A leucine near the start of a helix, ringed by binder side chains, was the landmark of this site on the target, a DUF1353 domain-containing protein from Pseudomonas. The binder was a 78-residue helical miniprotein. All structures and binding effects here were computed, and nothing was measured.

Target: MPKPGFSAQPILRPFRSAQSCELWTLMNTVYYVSQAGRTYEAPRGMLTDLASIPTLATGLFRGVDHRAPGVIHDARYLLSPVTGEKRADLDSLFAEMCLLQGASPLQGSALHTGLELGGWHAWDDCQAAGVTWGDFDVSVLTDEEIADYRVRFKIADLRPSLRA

Starting binder: MSKEEQYEEIKAEVLGEFAAKLKEYISTDPEFREVYAGYIELAVASRLASRDTPEEFKERLRKSLKRFLENYEKIIAQ

That leucine, target L106, lay against binder E31, F32 and V35 from helix 2, and F68, Y72 and I75 from helix 3. Both helices continued along the target helix carrying T113 and L117. Each mutant was made from, and compared with, the best design so far, called the template.

The first mutant combined Y39->F, A43->E, S64->E and R67->Q, and in silico its affinity declined. Helix 3 lost both the hydrogen bond from S64 to the target's T113 backbone and the salt bridge from R67 to target E116. Those losses plausibly mattered, though F39 also gave up contact with target G114.

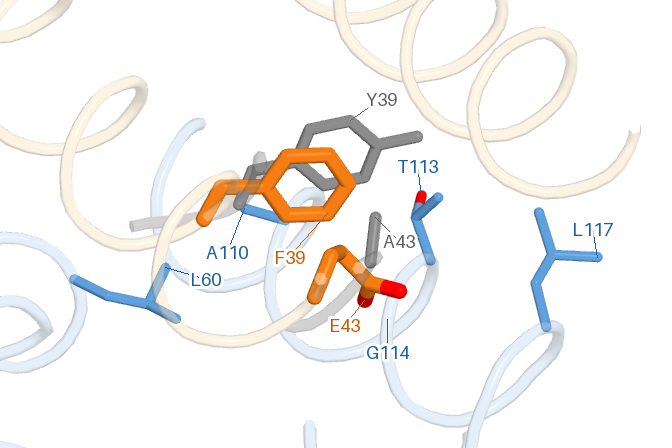
Y39->F and A43->E near target A110, T113 and G114, with old side chains gray, new ones orange and target residues blue. These views use one predicted model apiece and draw its polar contacts as dashes; the text counts only contacts that most of the models share.

With E31->R, L42->I, A49->V and R67->D, predicted binding went down sharply. I42 kept its packing, but R31 lost the hydrogen bond to target S104. D67 put a negative charge beside target E116, probably turning an attraction into a repulsion.

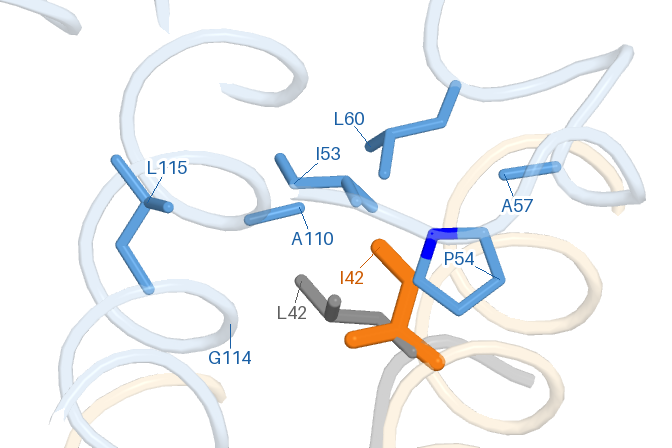
L42->I among target I53, L60 and G114.

Next to the template, the A43->E, A45->L mutant was predicted to bind far worse. A45 had rested against target P54, while A43 grazed target L117. Larger side chains may not have fitted, but the mutant could not be placed reliably enough to tell.

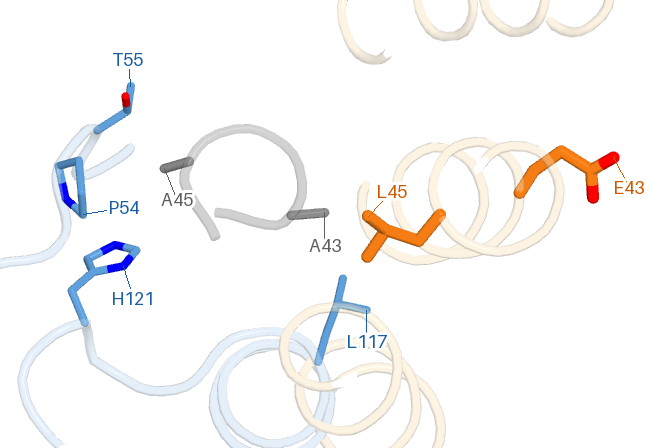
A43->E and A45->L laid onto the template's pose, near target P54 and L117.

The affinity of the G38->F, E41->L, L61->M, S64->N mutant was estimated to be far below the template's. No dependable complex emerged. G38 had sat close to target A57 and L60, so crowding by the new ring was one possible cause.

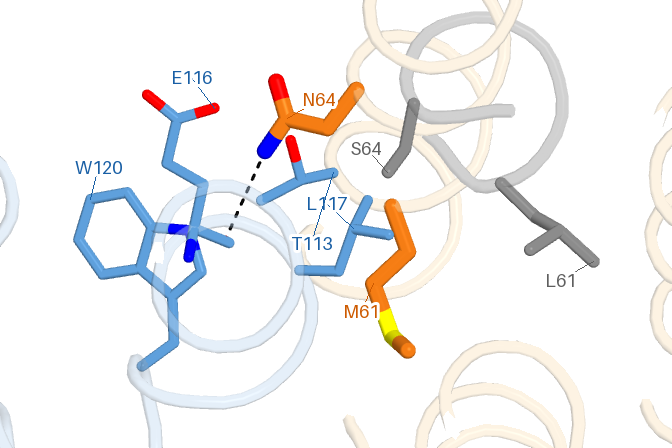
S64->N and L61->M near target T113 and L117.

In silico, L42->N with L71 in place of N71 (N71->L) improved affinity, and this mutant became the template. Binder position 42 traded hydrophobic packing against target L60 and G114 for a hydrogen bond to the G114 backbone, which glycine leaves accessible. Position 71 made the opposite trade, from hydrogen bonding with target S109 to packing against it. Neither change was tested alone.

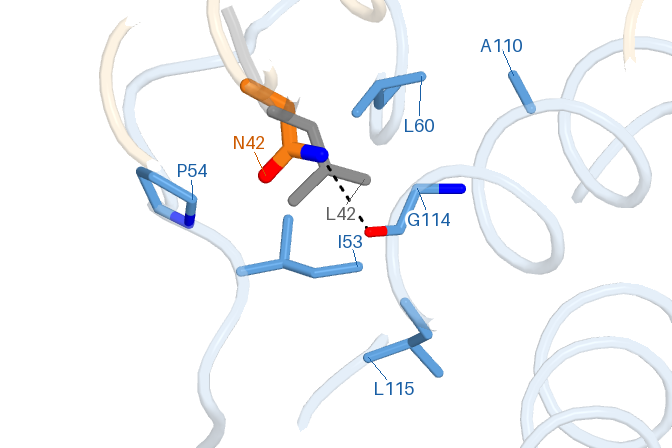
L42->N among target P54, L60 and G114.

When S46->V and F57->I were made, predicted binding fell steeply. V46 still touched target L117 and added G118, but I57 lost the phenylalanine's contact with L117. The shorter, branched side chain probably lacked the reach.

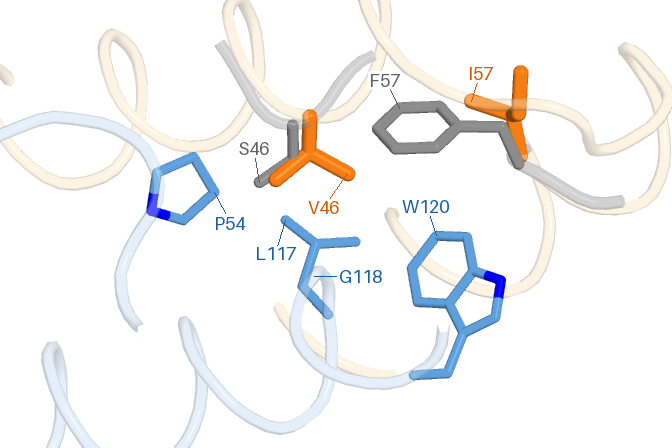
S46->V and F57->I near target L117, G118 and W120.

Against the template, the E31->A, F57->I mutant was modelled as binding far worse. I57 again missed target L117, A31 could not hydrogen bond to target S104, and N42 lost its bond to target G114. The repeat cast suspicion on I57 without isolating it.

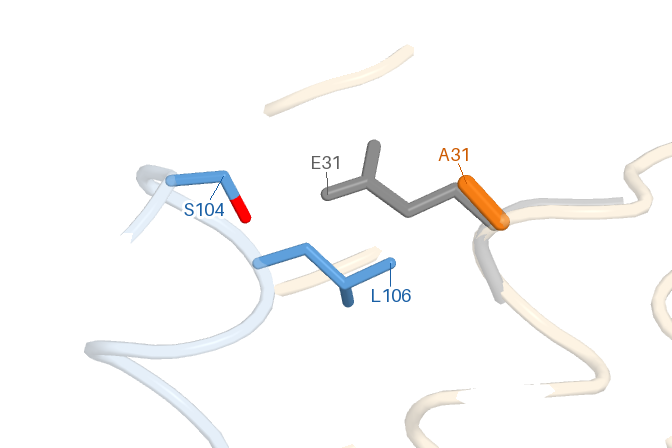
E31->A beside target S104 and L106.

For N42->F, R60->K, L61->F and R67->Q, estimated affinity was lower than the template's. F42 lay against target P54, L60, G114 and L115, but the backbone hydrogen bond was gone. So were R60's packing with target W120 and R67's salt bridge. Extra hydrophobic contact apparently did not cover those losses.

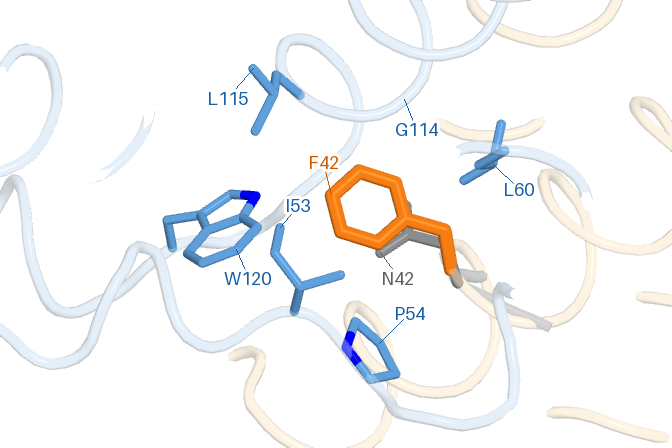
N42->F among target P54, L60, G114 and L115.

Computed affinity for the Y39->L, F68->Y mutant declined a long way. F68 had touched target L106, S109, A110 and T113, whereas Y68 kept only L106, perhaps because its hydroxyl was hard to accommodate. Further off, N42 lost its bond to target G114, and binder R51 switched its salt bridge from target D125 to D124, suggesting a shifted binder.

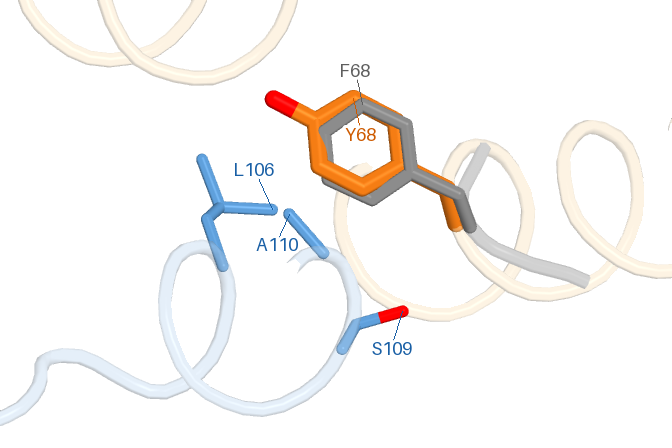
F68->Y near target L106, S109 and A110, with the old binder laid onto the new pose.

Making V35->Y and I75->R sent predicted binding far down, with no trustworthy docked arrangement. V35 had nestled against target L106 and Q107, and I75 against target P105. A bulky ring and a charge probably suited this largely nonpolar patch poorly.

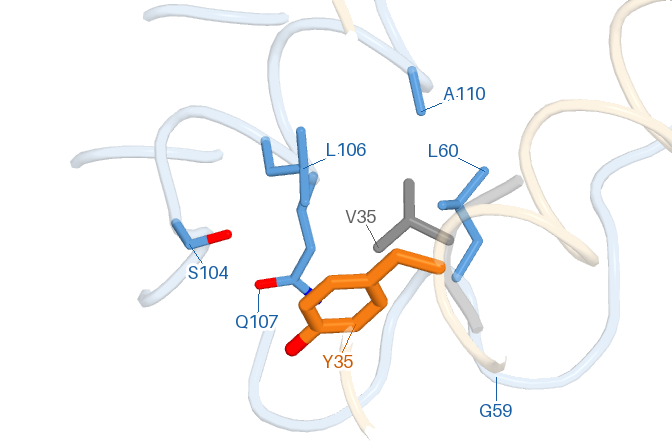
V35->Y near target L106, Q107 and A110.

Compared with the template, the E34->A, E41->F, R51->S, R67->Y mutant was expected to bind far worse. Its placement was uncertain, but the changes removed the charges that had paired binder E34, R51 and R67 with target R62, D125 and E116, respectively.

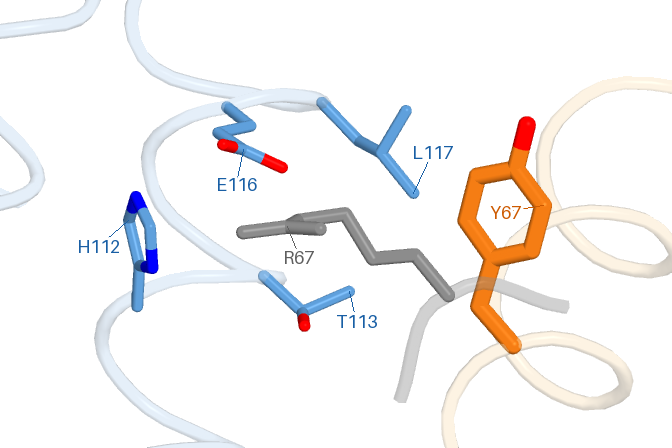
R67->Y near target T113 and E116.

The affinity of the R51->K, F57->Y, F68->L, L71->E mutant was estimated to be far lower. The original side chains had engaged the target from L106 through L117 to H121 and D125. Without a reliable model of the new complex, the contacts could not identify a cause.

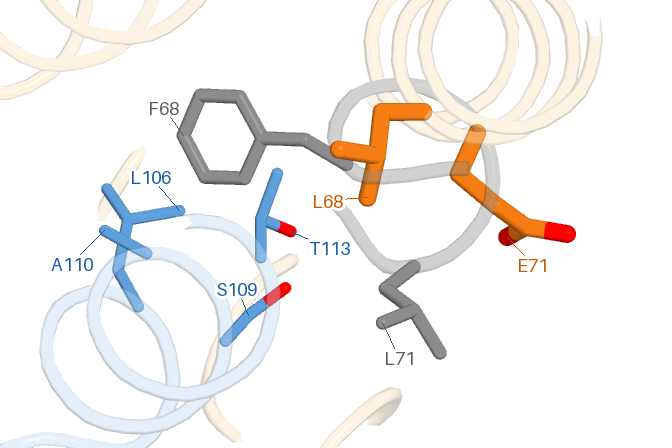
F68->L and L71->E near target L106, S109, A110 and T113.

In silico, Y39->M, E41->N, S64->Q and F68->L caused a large decline in affinity. N41 found a hydrogen bond to the target's L56 backbone, but binder positions 64 and 42 lost theirs to target T113 and G114. L68 touched only target L106, and F57 came away from target L117.

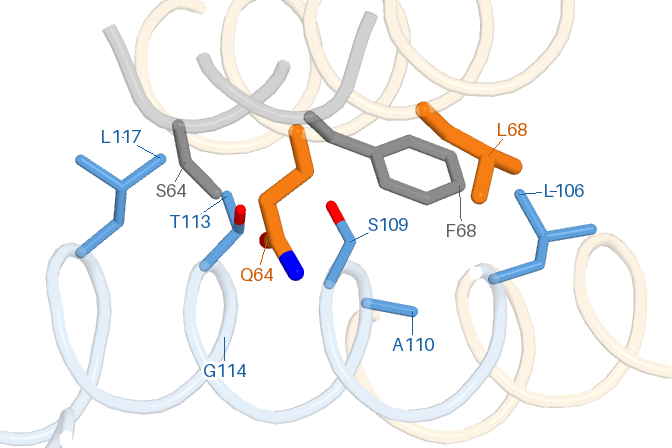
F68->L and S64->Q near target L106, T113 and L117.

With R47->Y, L61->F, F68->L and L71->E, predicted binding went up, making this the new template. F61 kept contact with target L117, L68 sat against target S109 and A110, and E71 leaned on S109. Y47 had no consistent target contact. Binder Y39 and N42 gained packing with target G114 and T55, respectively.

The same L68 and E71 had fared badly alongside R51->K and F57->Y, so their company mattered. Either those earlier partners did harm or the new ones compensated.

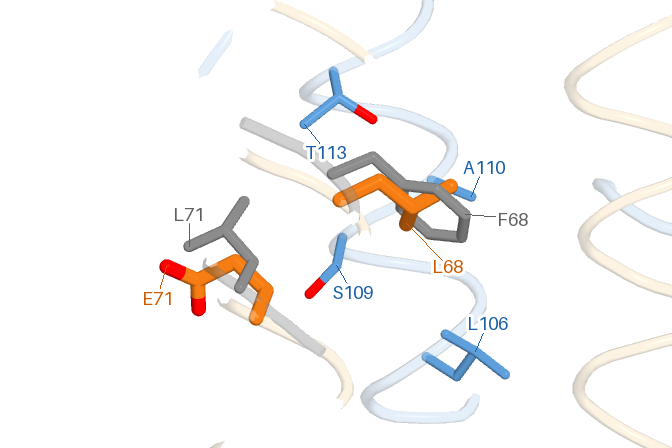
F68->L and L71->E beside target S109 and A110.

Next to this template, the E34->Y, V35->Y, E41->F, Y72->V mutant was predicted to bind far worse, and its position on the target was unresolved. Plausible causes included removing the charge facing target R62, crowding helix 2 with rings and shortening a side chain that had covered target L106.

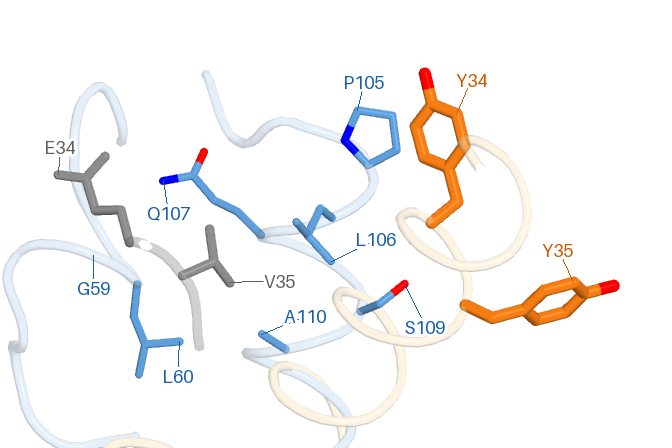
V35->Y and E34->Y laid onto the template's pose, near target G59, L106 and Q107.

For E9->Q with E71->D, estimated affinity was close to that of the template, which was retained. Position 9 on helix 1 made no lasting target contact either way. D71 added a hydrogen bond to target S109, with no evident net benefit.

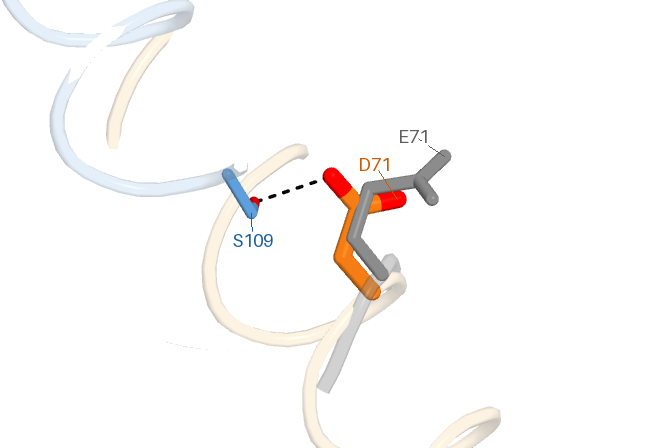
E71->D beside target S109.

Computed affinity dropped heavily with E34->D, Y39->T, Y72->R and I75->V. D34 kept the salt bridge to target R62 but lost its packing, T39 no longer reached target T113 and G114, and V75 lost target L106. N42 also gave up its hydrogen bond to target T55. The shorter side chains seemed to loosen the fit.

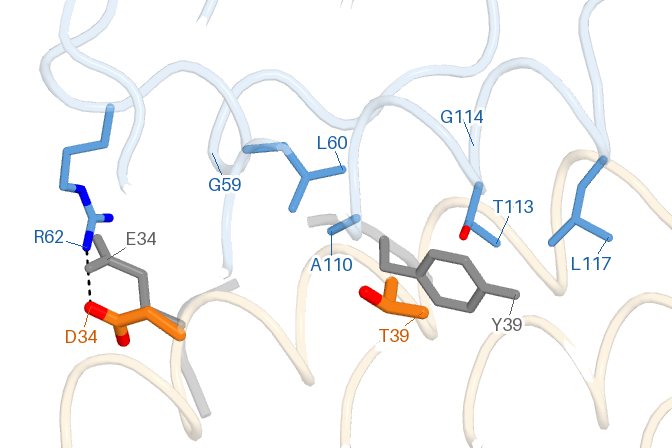
Y39->T and E34->D near target G59, R62, T113 and G114.

The best design overall carried L42->N, R47->Y, L61->F, F68->L and N71->E, the last by way of leucine. It was predicted to bind far better than the starting binder, with a confidently modelled interface.

Final binder: MSKEEQYEEIKAEVLGEFAAKLKEYISTDPEFREVYAGYIENAVASYLASRDTPEEFKERFRKSLKRLLEEYEKIIAQ

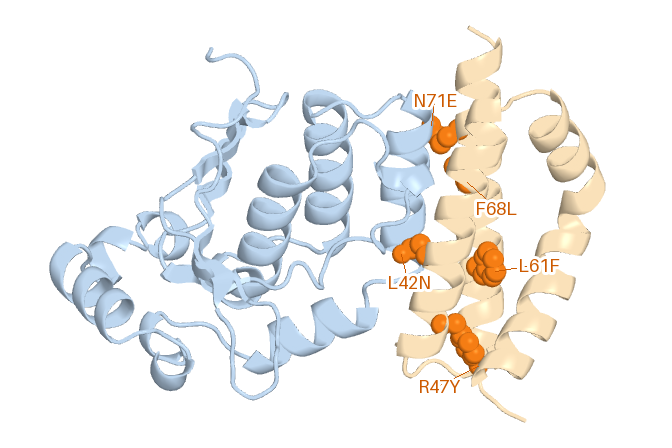
The final complex, with the target pale blue, the binder pale orange and side chains that differ from the start as orange spheres.

Taken together, the predictions favored hydrophobic cover for both target leucines: binder F32, V35, Y72 and I75 around L106, and aromatic F57 and F61 against L117, with R60 reaching target W120. Between these patches, they favored tyrosine at binder position 39 and compact polar side chains that bonded to the target's backbone, N42 to T55 and G114, and S64 to T113. Around the edges, the better designs kept binder E31, E34 and R67 paired with target S104, R62 and E116. Binder position 68 could be phenylalanine or, depending on context, leucine, while 71 accepted leucine or either acid.

The predictions went against mutants with aromatic rings at binder positions 35, 38 or 41, smaller side chains at 39 or 57, or replacements for S64 or R67. Since every mutant combined changes, these are inferred preferences, but they point toward keeping the backbone hydrogen bonds and edge salt bridges, and avoiding extra bulk on the contact face of helix 2.